# Antibody Fv variants against a Cytophagales plasmid stabilization system protein

The target is a plasmid stabilization system protein from Cytophagales.

Target sequence: MNLIWEPDAKEDVRLIYAQLYDHSPALADDWSDELEKKVTTLLNFPEMGRLVPELQIRFIREVFVRRFRLVYQYQDNVVRVLAIRPMGRPLGKI

Starting Fv, with heavy chain (HC) and light chain (LC) each numbered sequentially: VH: QVQLVQSGAEVKKPGASVKVSCKASGYTFTDRNMHWVRQAPGQGLEWIGYINAGNGETYYNQKFKNRVTMTRDTSTSTAYMELSRLRSEDTAVYYCARDMGPVESRDSGFDIWGQGTTLTVSS VL: DIQMTQSPSSLSASVGDRVTITCKASQSVSLFGKNQLNWYQQKPGKAPKLLIYAASKLQSGVPSRFSGSGSGTDFTLTISPVQAEDFATYYCQQSLRLPYTFGAGTKLELK

Co-folded model of the target and the binder:
């Protein structure tokens, strides 16, 4: 099982971590730890996420890390992280 | 030699339910999604939904969400579709159809179809 | 839901003709460089048969006189030359977004 981070998703992680860090370094670190654990679980169970309601595309799913949506594609034994988006806001362009 | 064999024709009254079976052979049943499609007399094709034969996950066309249930039995390689609260408009041929790629594939077309099950709903 | 508009609804042809059938999606059925658009042939009393998947890929066992083209929202099925066994109804289908949807069909008849 291979994990690929799209460049935009890497940037999302960086920005979210920085934003959380500005409020609390402990909050940012806790979020980062939960993200790592969720991704590890995802690599073992790539179909655990629900279809993204806004898209309804069979191979695009999401899981949640705290109040953030981790949007990913699962195909051909590859988990590809496409974006990380806050809950409660429009999804935007993937 | 990949084959989908469906249960026989059904005649039902409005308000009843029907359960159609689709037995798969010649491939690993649990590796593919199974789709259900219907065709009213003289009309086109209408997608009803699918079931992941491996994990049982279902997705239904919202038109049927409260009336359709899809299940499968992995020990007999058989998919089922149940449609409840039947109406005369449900008169159609119902097909099961295999998704052409493994569940994780982006390729999605229906490469093997059952022979169809005719449902007639009349008072 | 993505609406699929096929045209024409019917056409007549002779054996040996070149025939084109078009399919237009109400929104793009392309994602990450792949077109999730399929073509089926259906003869009376029979289940549909997959001809073309991913807009242009020929299904195994389908003659090369069938071809598909297009991207995004506009797609074409071409039959050249038409053979006697090709008189049937043809459906396009998008398989990108749920619910999957079909065009209304194009009936190809002998002239």
């Amino acid at each position: 099982m291979n994990l690929i981070w799209e460049p935009d998703a890497k940037e999302d992680v960086r920005l979210i971590y920085a934003q959380l860090y500005d409020h609390s370094p402990a909050l940012a670190d806790d979020w980062s730890d939960e993200l790592e654990k969720k991704v590890t679980t995802l690599l073992n169970f790539p179909e655990m996420g629900r279809l993204v309601p806004e898209l309804q595309i069979r191979f695009i799913r999401e899981v949640f890390v705290r109040r953030f949506r981790l949007v990913y594609q699962y195909q051909d034994n590859v988990v590809r992280v496409l974006a990380i988006r806050p809950m409660g806001r429009p999804l935007g362009k993937i | 030699q990949v084959q989908l064999v469906q249960s026989g024709a059904e005649v039902k009254k409005p308000g009843a339910s029907v359960k159609v079976s689709c037995k798969a052979s010649g491939y690993t049943f649990t590796d593919r999604n199974m789709h259900w499609v219907r065709q009213a007399p003289g009309q086109g094709l209408e997608w009803i939904g699918y079931i992941n034969a491996g994990n049982g996950e279902t997705y239904y066309n919202q038109k049927f969400k409260n009336r359709v249930t899809m299940t499968r039995d992995t020990s007999t390689s058989t998919a089922y579709m149940e449609l409840s609260r039947l109406r005369s408009e449900d008169t159609a041929v119902y097909y099961c159809a295999r998704d052409m790629g493994p569940v994780e594939s982006r390729d999605s077309g229906f490469d093997i179809w059952g022979q169809g099950t005719t449902l007639t709903v009349s008072s | 839901d993505i609406q699929m508009t096929q045209s024409p609804s019917s056409l007549s042809a002779s054996v040996g003709d070149r025939v084109t059938i078009t399919c237009k999606a109400s929104q793009s059925v392309s994602l990450f460089g792949k077109n999730q658009l399929n073509w089926y042939q259906q003869k009376p009393g029979k289940a549909p048969k997959l001809l073309i998947y991913a807009a242009s890929k020929l299904q195994s066992g389908v003659p090369s006189r069938f071809s598909g083209s297009g991207s995004g929202t506009d797609f074409t099925l071409t039959i050249s030359p038409v053979q006697a066994e090709d008189f049937a109804t043809y459906y396009c289908q998008q398989s990108l977004r749920l619910p999957y949807t079909f065009g209304a069909g194009t009936k190809l008849e002998l002239k």

None of these binders has been made or assayed; all structures and binding effects are predictions.

## HC E to Y at position 104

HC E104, in CDR-H3, rests against target Y74 and Q75. Should this replacement be adopted, the target is predicted to be held more tightly. HC Y104 packs against target E47 and Y74 and hydrogen-bonds to E47, while HC R106 shifts from target Q75 to Q73. A neutral ring probably suits this acidic neighbor better than a carboxylate does. The mutant becomes the running best.

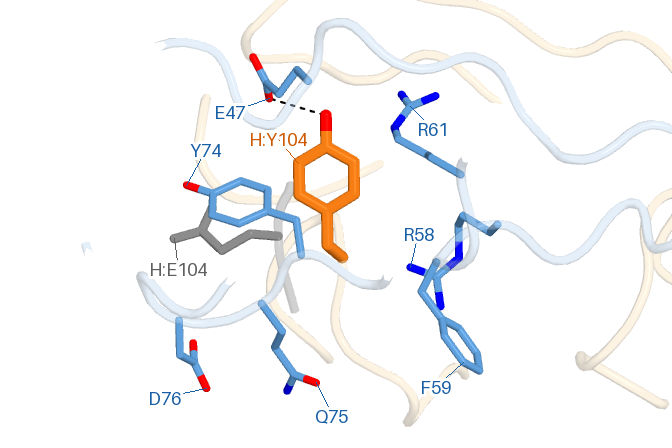
HC E to Y at position 104, with the old side chain gray, the new one orange, and target residues including E47, Y74 and Q75 blue. Each close-up shows one of several predicted models, with close polar atoms joined by dashes; a bond that most other predictions lack is treated as absent in the text.

## HC N to D at position 33, HC E to G at position 57, LC L to S at position 98

HC N33 grazes target R58, HC E57 forms a salt bridge with target R61, and LC L98 pairs backbone to backbone with target Q56. These replacements likely make the Fv a far looser binder than the running best. No reliable complex emerges, so contacts cannot apportion the loss. None is kept.

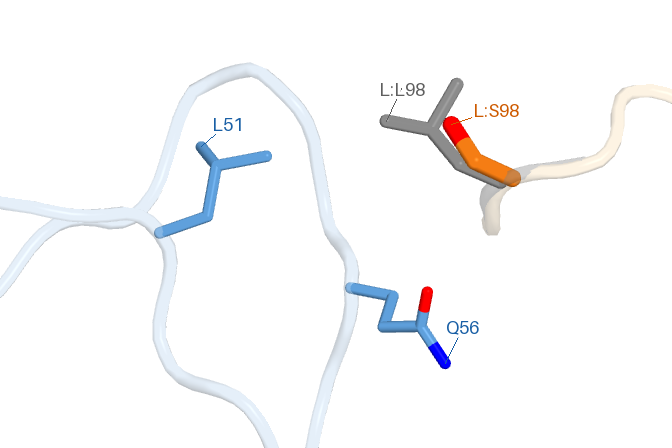
LC L to S at position 98, overlaid on the earlier pose beside target L51 and Q56.

## HC N to Y at position 33, HC D to P at position 107, LC Q to Y at position 36

HC N33 (CDR-H1) and D107 (CDR-H3) only brush target R58, and LC Q36 (CDR-L1) has no stable target contact. Predicted binding with these replacements improves. HC Y33 lies against target R58, HC P107 against R58 and F59, and LC Y36 against F59. HC D99 gains a salt bridge to target R58, which loses its hydrogen bonds to the CDR-H3 backbone. HC Y104 trades its hydrogen bond to target E47 for a backbone one with D76.

Closer enclosure of target R58 and F59 plausibly explains the gain, though no single replacement can be credited. All three enter the running best.

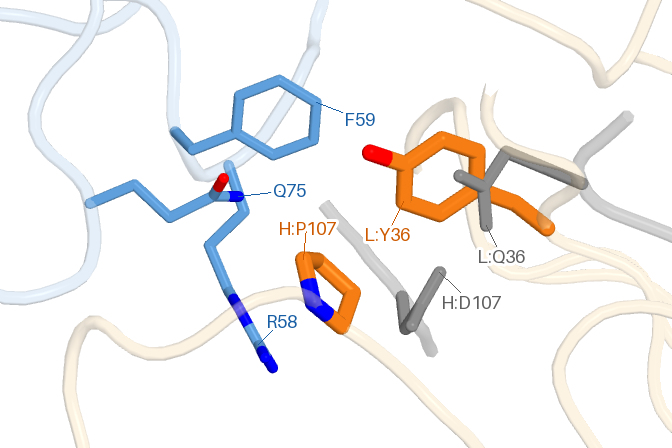
HC D to P at position 107 and LC Q to Y at position 36, with target R58, F59 and Q75.

## LC L to S at position 98

LC L98, in CDR-L3, packs against target Q56 and R58 and bonds to the Q56 backbone. Should serine alone be adopted, the target is expected to be held far more weakly. The mutant cannot be placed reliably. Serine has the same backbone groups, so the leucine side chain probably supplies packing that steadies the pairing. Leucine stays.

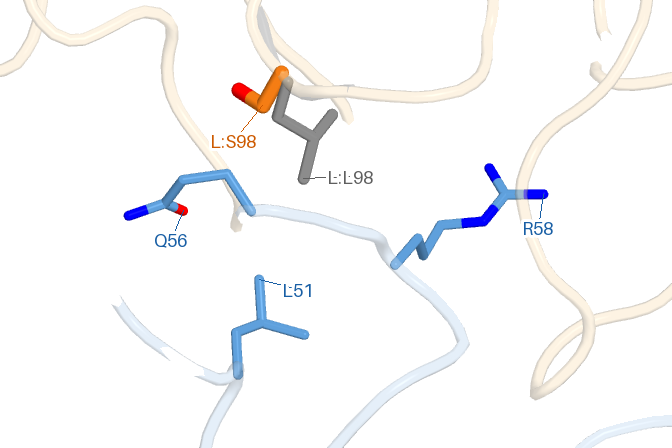
LC L to S at position 98, overlaid on the earlier pose beside target L51, Q56 and R58.

## HC Y to V at position 50, Y to K at position 59, Y to N at position 104

In CDR-H2, HC Y50 lies against target R58, while HC Y59 contacts target L51 and hydrogen-bonds to Q56. HC Y104 meets target E47, Y74 and D76. These replacements likely make the Fv a much looser binder. No credible pose results, perhaps because so much aromatic surface disappears at once. The running best is unchanged.

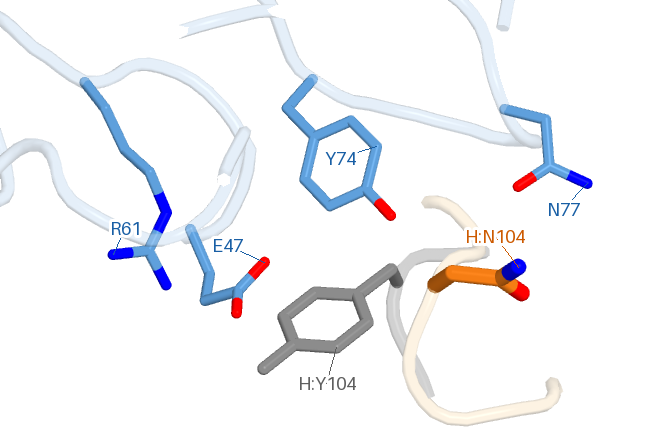
HC Y to N at position 104, overlaid on the earlier pose beside target E47, R61, Y74 and N77.

## HC D to E at position 99

HC D99, in CDR-H3, forms a salt bridge with target R58. Computed binding with glutamate improves. The bridge persists and no new contact appears; the extra methylene may let the charges meet with less strain. This mutant becomes the running best.

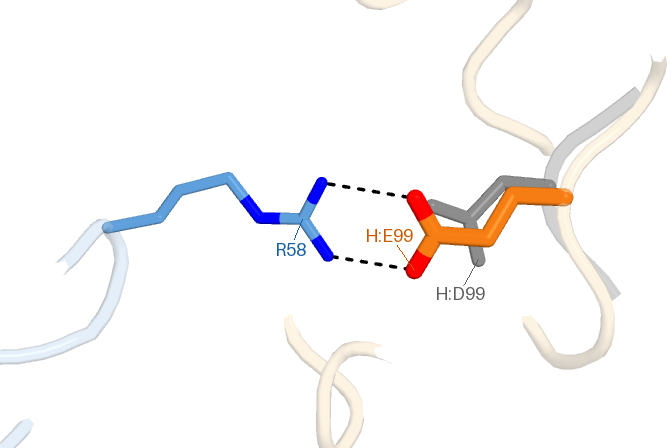
HC D to E at position 99, with target R58.

## HC R to K at position 106

HC R106, in CDR-H3, now only skims target Q75 and D76. Should lysine be adopted, the target is predicted to be held about equally tightly. Lysine keeps the charge and the marginal contacts, so it presumably changes little. Arginine is retained.

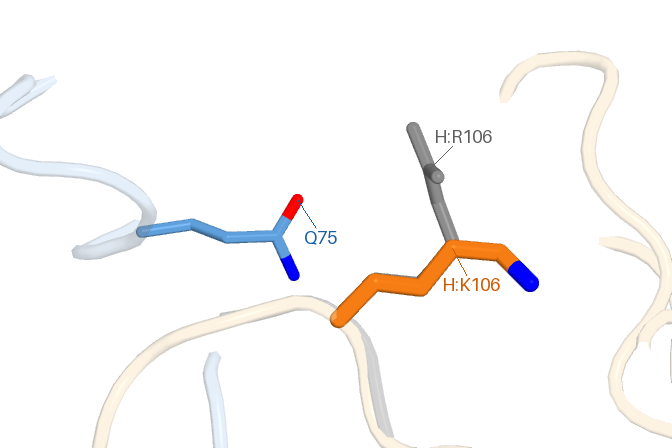
HC R to K at position 106, with target Q75.

## HC S to E at position 105

HC S105 lightly touches target R58, Q75 and D76. Glutamate likely makes the Fv a looser binder than the running best. Its own contacts remain faint, but neighboring HC Y104 loses its packing against target E47 and Y74. A larger, acidic side chain near target D76 may displace the loop. Serine stays.

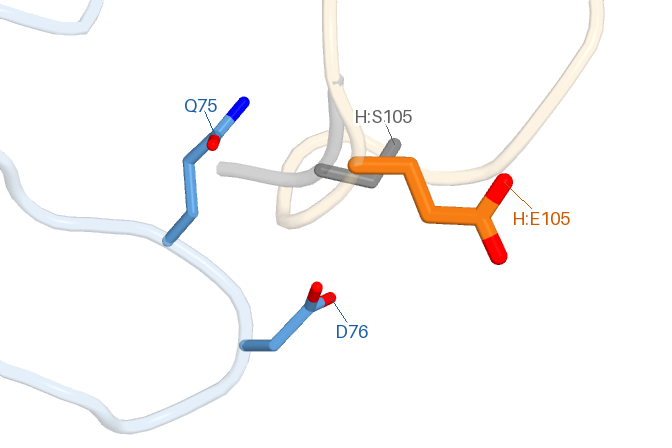
HC S to E at position 105, with target Q75 and D76.

## HC Y to V at position 33, E to D at position 99, P to L at position 107

HC Y33, E99 and P107 all engage target R58, and the proline also meets target F59. Modelled binding with these replacements worsens sharply. HC D99 keeps the salt bridge, but HC V33 scarcely reaches target R58, HC L107 has no lasting contact, and LC L98 no longer packs against that arginine. The enclosure apparently opens, and contacts gained elsewhere do not compensate. The mutant is set aside.

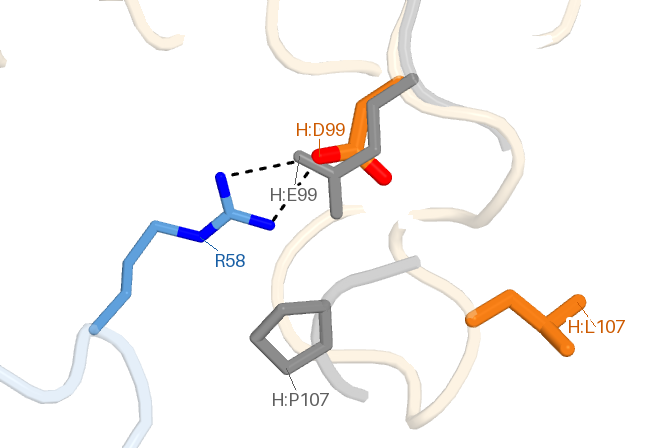
HC P to L at position 107 and E to D at position 99 beside target R58, with the earlier binder overlaid on the new pose.

## HC E to R at position 57

HC E57, in CDR-H2, pairs with target R61. Should this charge reversal be adopted, the target is expected to be held about as tightly. HC R57 forms a salt bridge with target E47, to which HC Y104 also regains a hydrogen bond. Repulsion from nearby target R61 may cancel these gains. Glutamate stays.

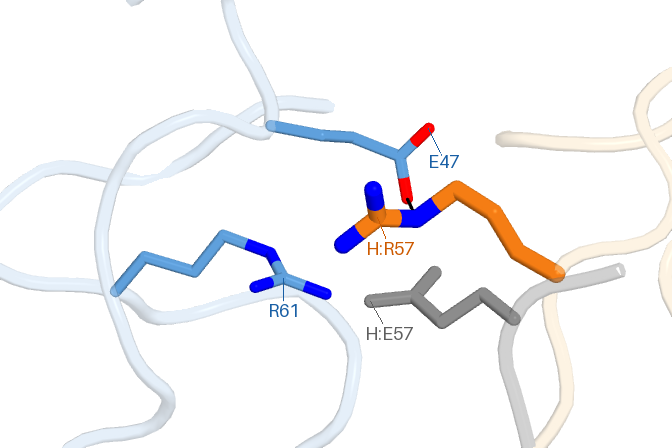
HC E to R at position 57, with target E47 and R61.

## LC Y to W at position 36

LC Y36 sits against target F59. Tryptophan likely makes the Fv a looser binder. It meets the same residue, so the contacts do not explain the loss; the bulkier ring may fit less well. Tyrosine is kept.

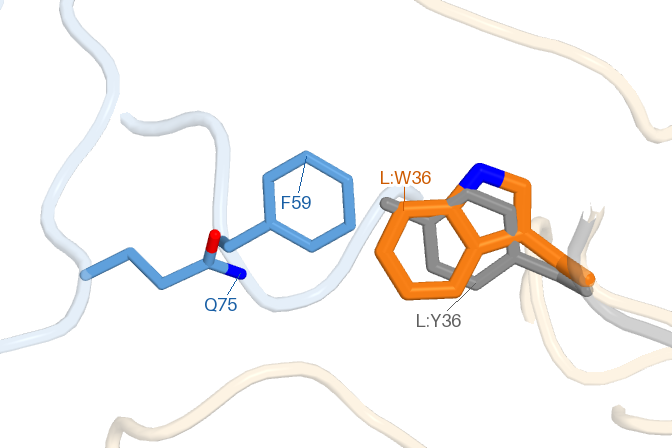
LC Y to W at position 36, with target F59 and Q75.

## HC Y to H at position 104, LC Y to W at position 36, LC Y to Q at position 100

HC Y104 meets target E47, Y74 and D76, LC Y36 meets target F59, and LC Y100 (CDR-L3) grazes target R58. Predicted binding with these replacements worsens greatly. HC H104 and LC W36 preserve their predecessors' contacts, LC Q100 loses touch with the target, and HC E57 comes near the like charge of target E47. The tryptophan, unfavorable alone, probably contributes, but the other effects cannot be separated. The running best stands.

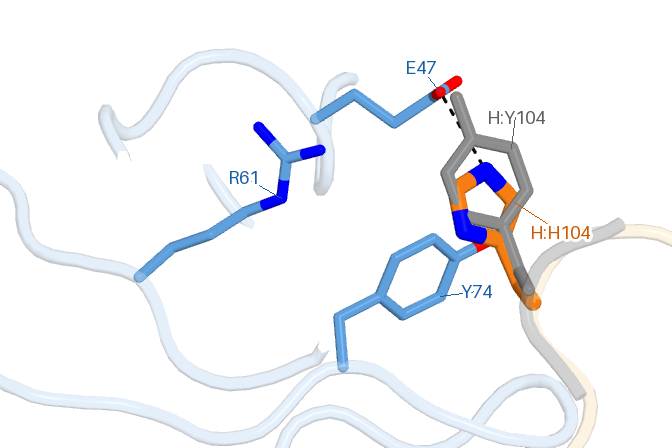
HC Y to H at position 104, with target E47, R61 and Y74.

## HC P to I at position 107

HC P107 nestles against target R58 and F59. Should isoleucine be adopted, the target is predicted to be held more weakly. HC I107 makes no stable contact, although HC R106 gains a salt bridge to target D76. Proline's ring may fix a loop shape that brings this position to the target, and it is retained.

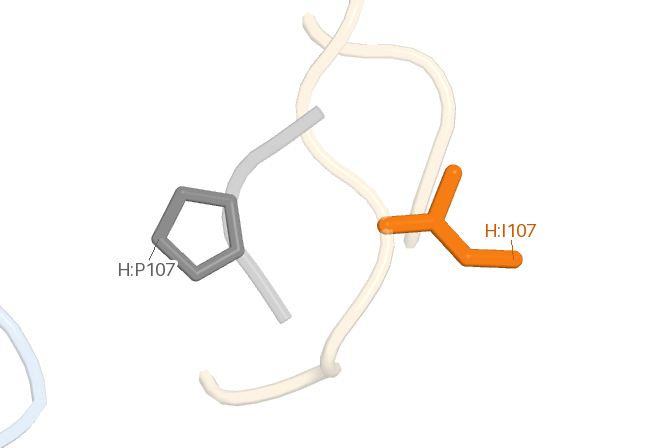
HC P to I at position 107, with the earlier binder overlaid on the new pose.

## LC Y to E at position 100

LC Y100 lies at the fringe of target R58. Glutamate likely makes the Fv neither tighter nor looser than the running best. It too only brushes the arginine and forms no salt bridge, suggesting that the charge is poorly placed to help. Tyrosine stays.

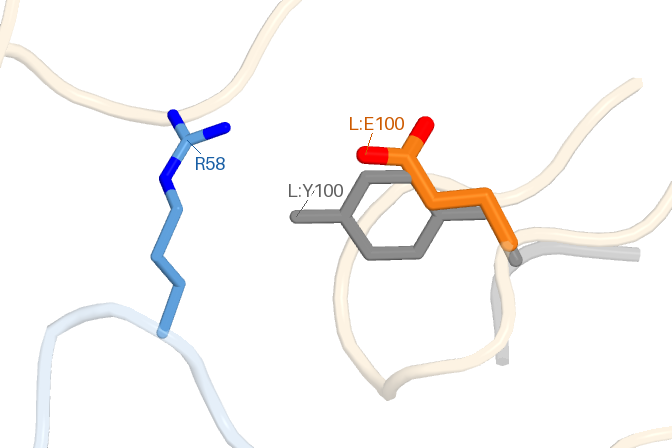
LC Y to E at position 100, with target R58.

## HC Y to W at position 33

HC Y33 packs against target R58. Computed binding with tryptophan holds. The contact persists, suggesting that either aromatic face can cover the arginine. The running best keeps tyrosine.

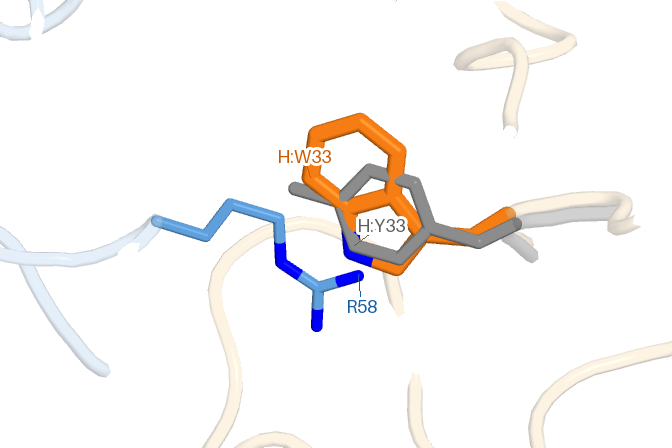
HC Y to W at position 33, with target R58.

## HC P to V at position 107

HC P107 contacts target R58 and F59. Should valine be adopted, the target is expected to be held more weakly. As with isoleucine, these contacts vanish while HC R106 pairs with target D76. Proline's geometry therefore seems to matter more than hydrophobicity, and it stays.

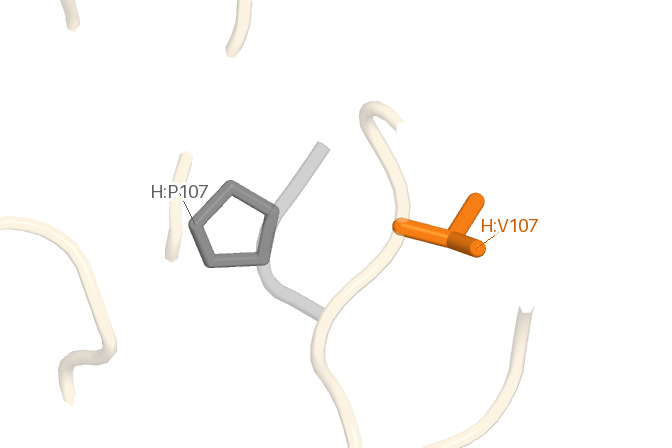
HC P to V at position 107, with the earlier binder overlaid on the new pose.

## The overall best and what the predictions favor

The overall best differs from the start by HC Y33, E99, Y104 and P107 and LC Y36. It is predicted to bind far more tightly, with a confidently modelled interface.

Its sequence: VH: QVQLVQSGAEVKKPGASVKVSCKASGYTFTDRYMHWVRQAPGQGLEWIGYINAGNGETYYNQKFKNRVTMTRDTSTSTAYMELSRLRSEDTAVYYCAREMGPVYSRPSGFDIWGQGTTLTVSS VL: DIQMTQSPSSLSASVGDRVTITCKASQSVSLFGKNYLNWYQQKPGKAPKLLIYAASKLQSGVPSRFSGSGSGTDFTLTISPVQAEDFATYYCQQSLRLPYTFGAGTKLELK

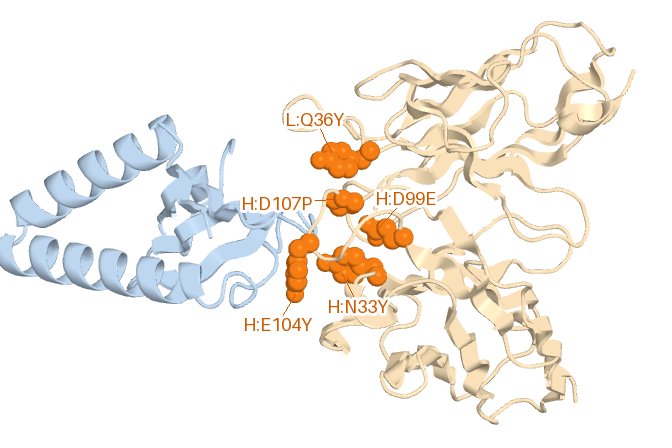
The whole final complex, with the target pale blue, the binder pale orange and side chains that differ from the start as orange spheres.

The predictions favor a binder that surrounds target R58 and F59. Around R58, they favor aromatic rings at HC 33 (tyrosine or tryptophan) and probably HC 50, glutamate over aspartate at HC 99, proline at HC 107, and leucine at LC 98, which also pairs with the target Q56 backbone. Target F59 is covered by the proline and by LC L31, Y36 and L96. Nearby, tyrosine at HC 104 suits target E47 and Y74 better than glutamate does, and HC Y59 engages target L51 and Q56.

HC 57, HC 106 and LC 100 each tolerate the one replacement tried there in isolation. The predictions disfavor serine at LC 98, branched aliphatic side chains at HC 107, tryptophan at LC 36, glutamate at HC 105, and the joint loss of the tyrosines at HC 50, 59 and 104.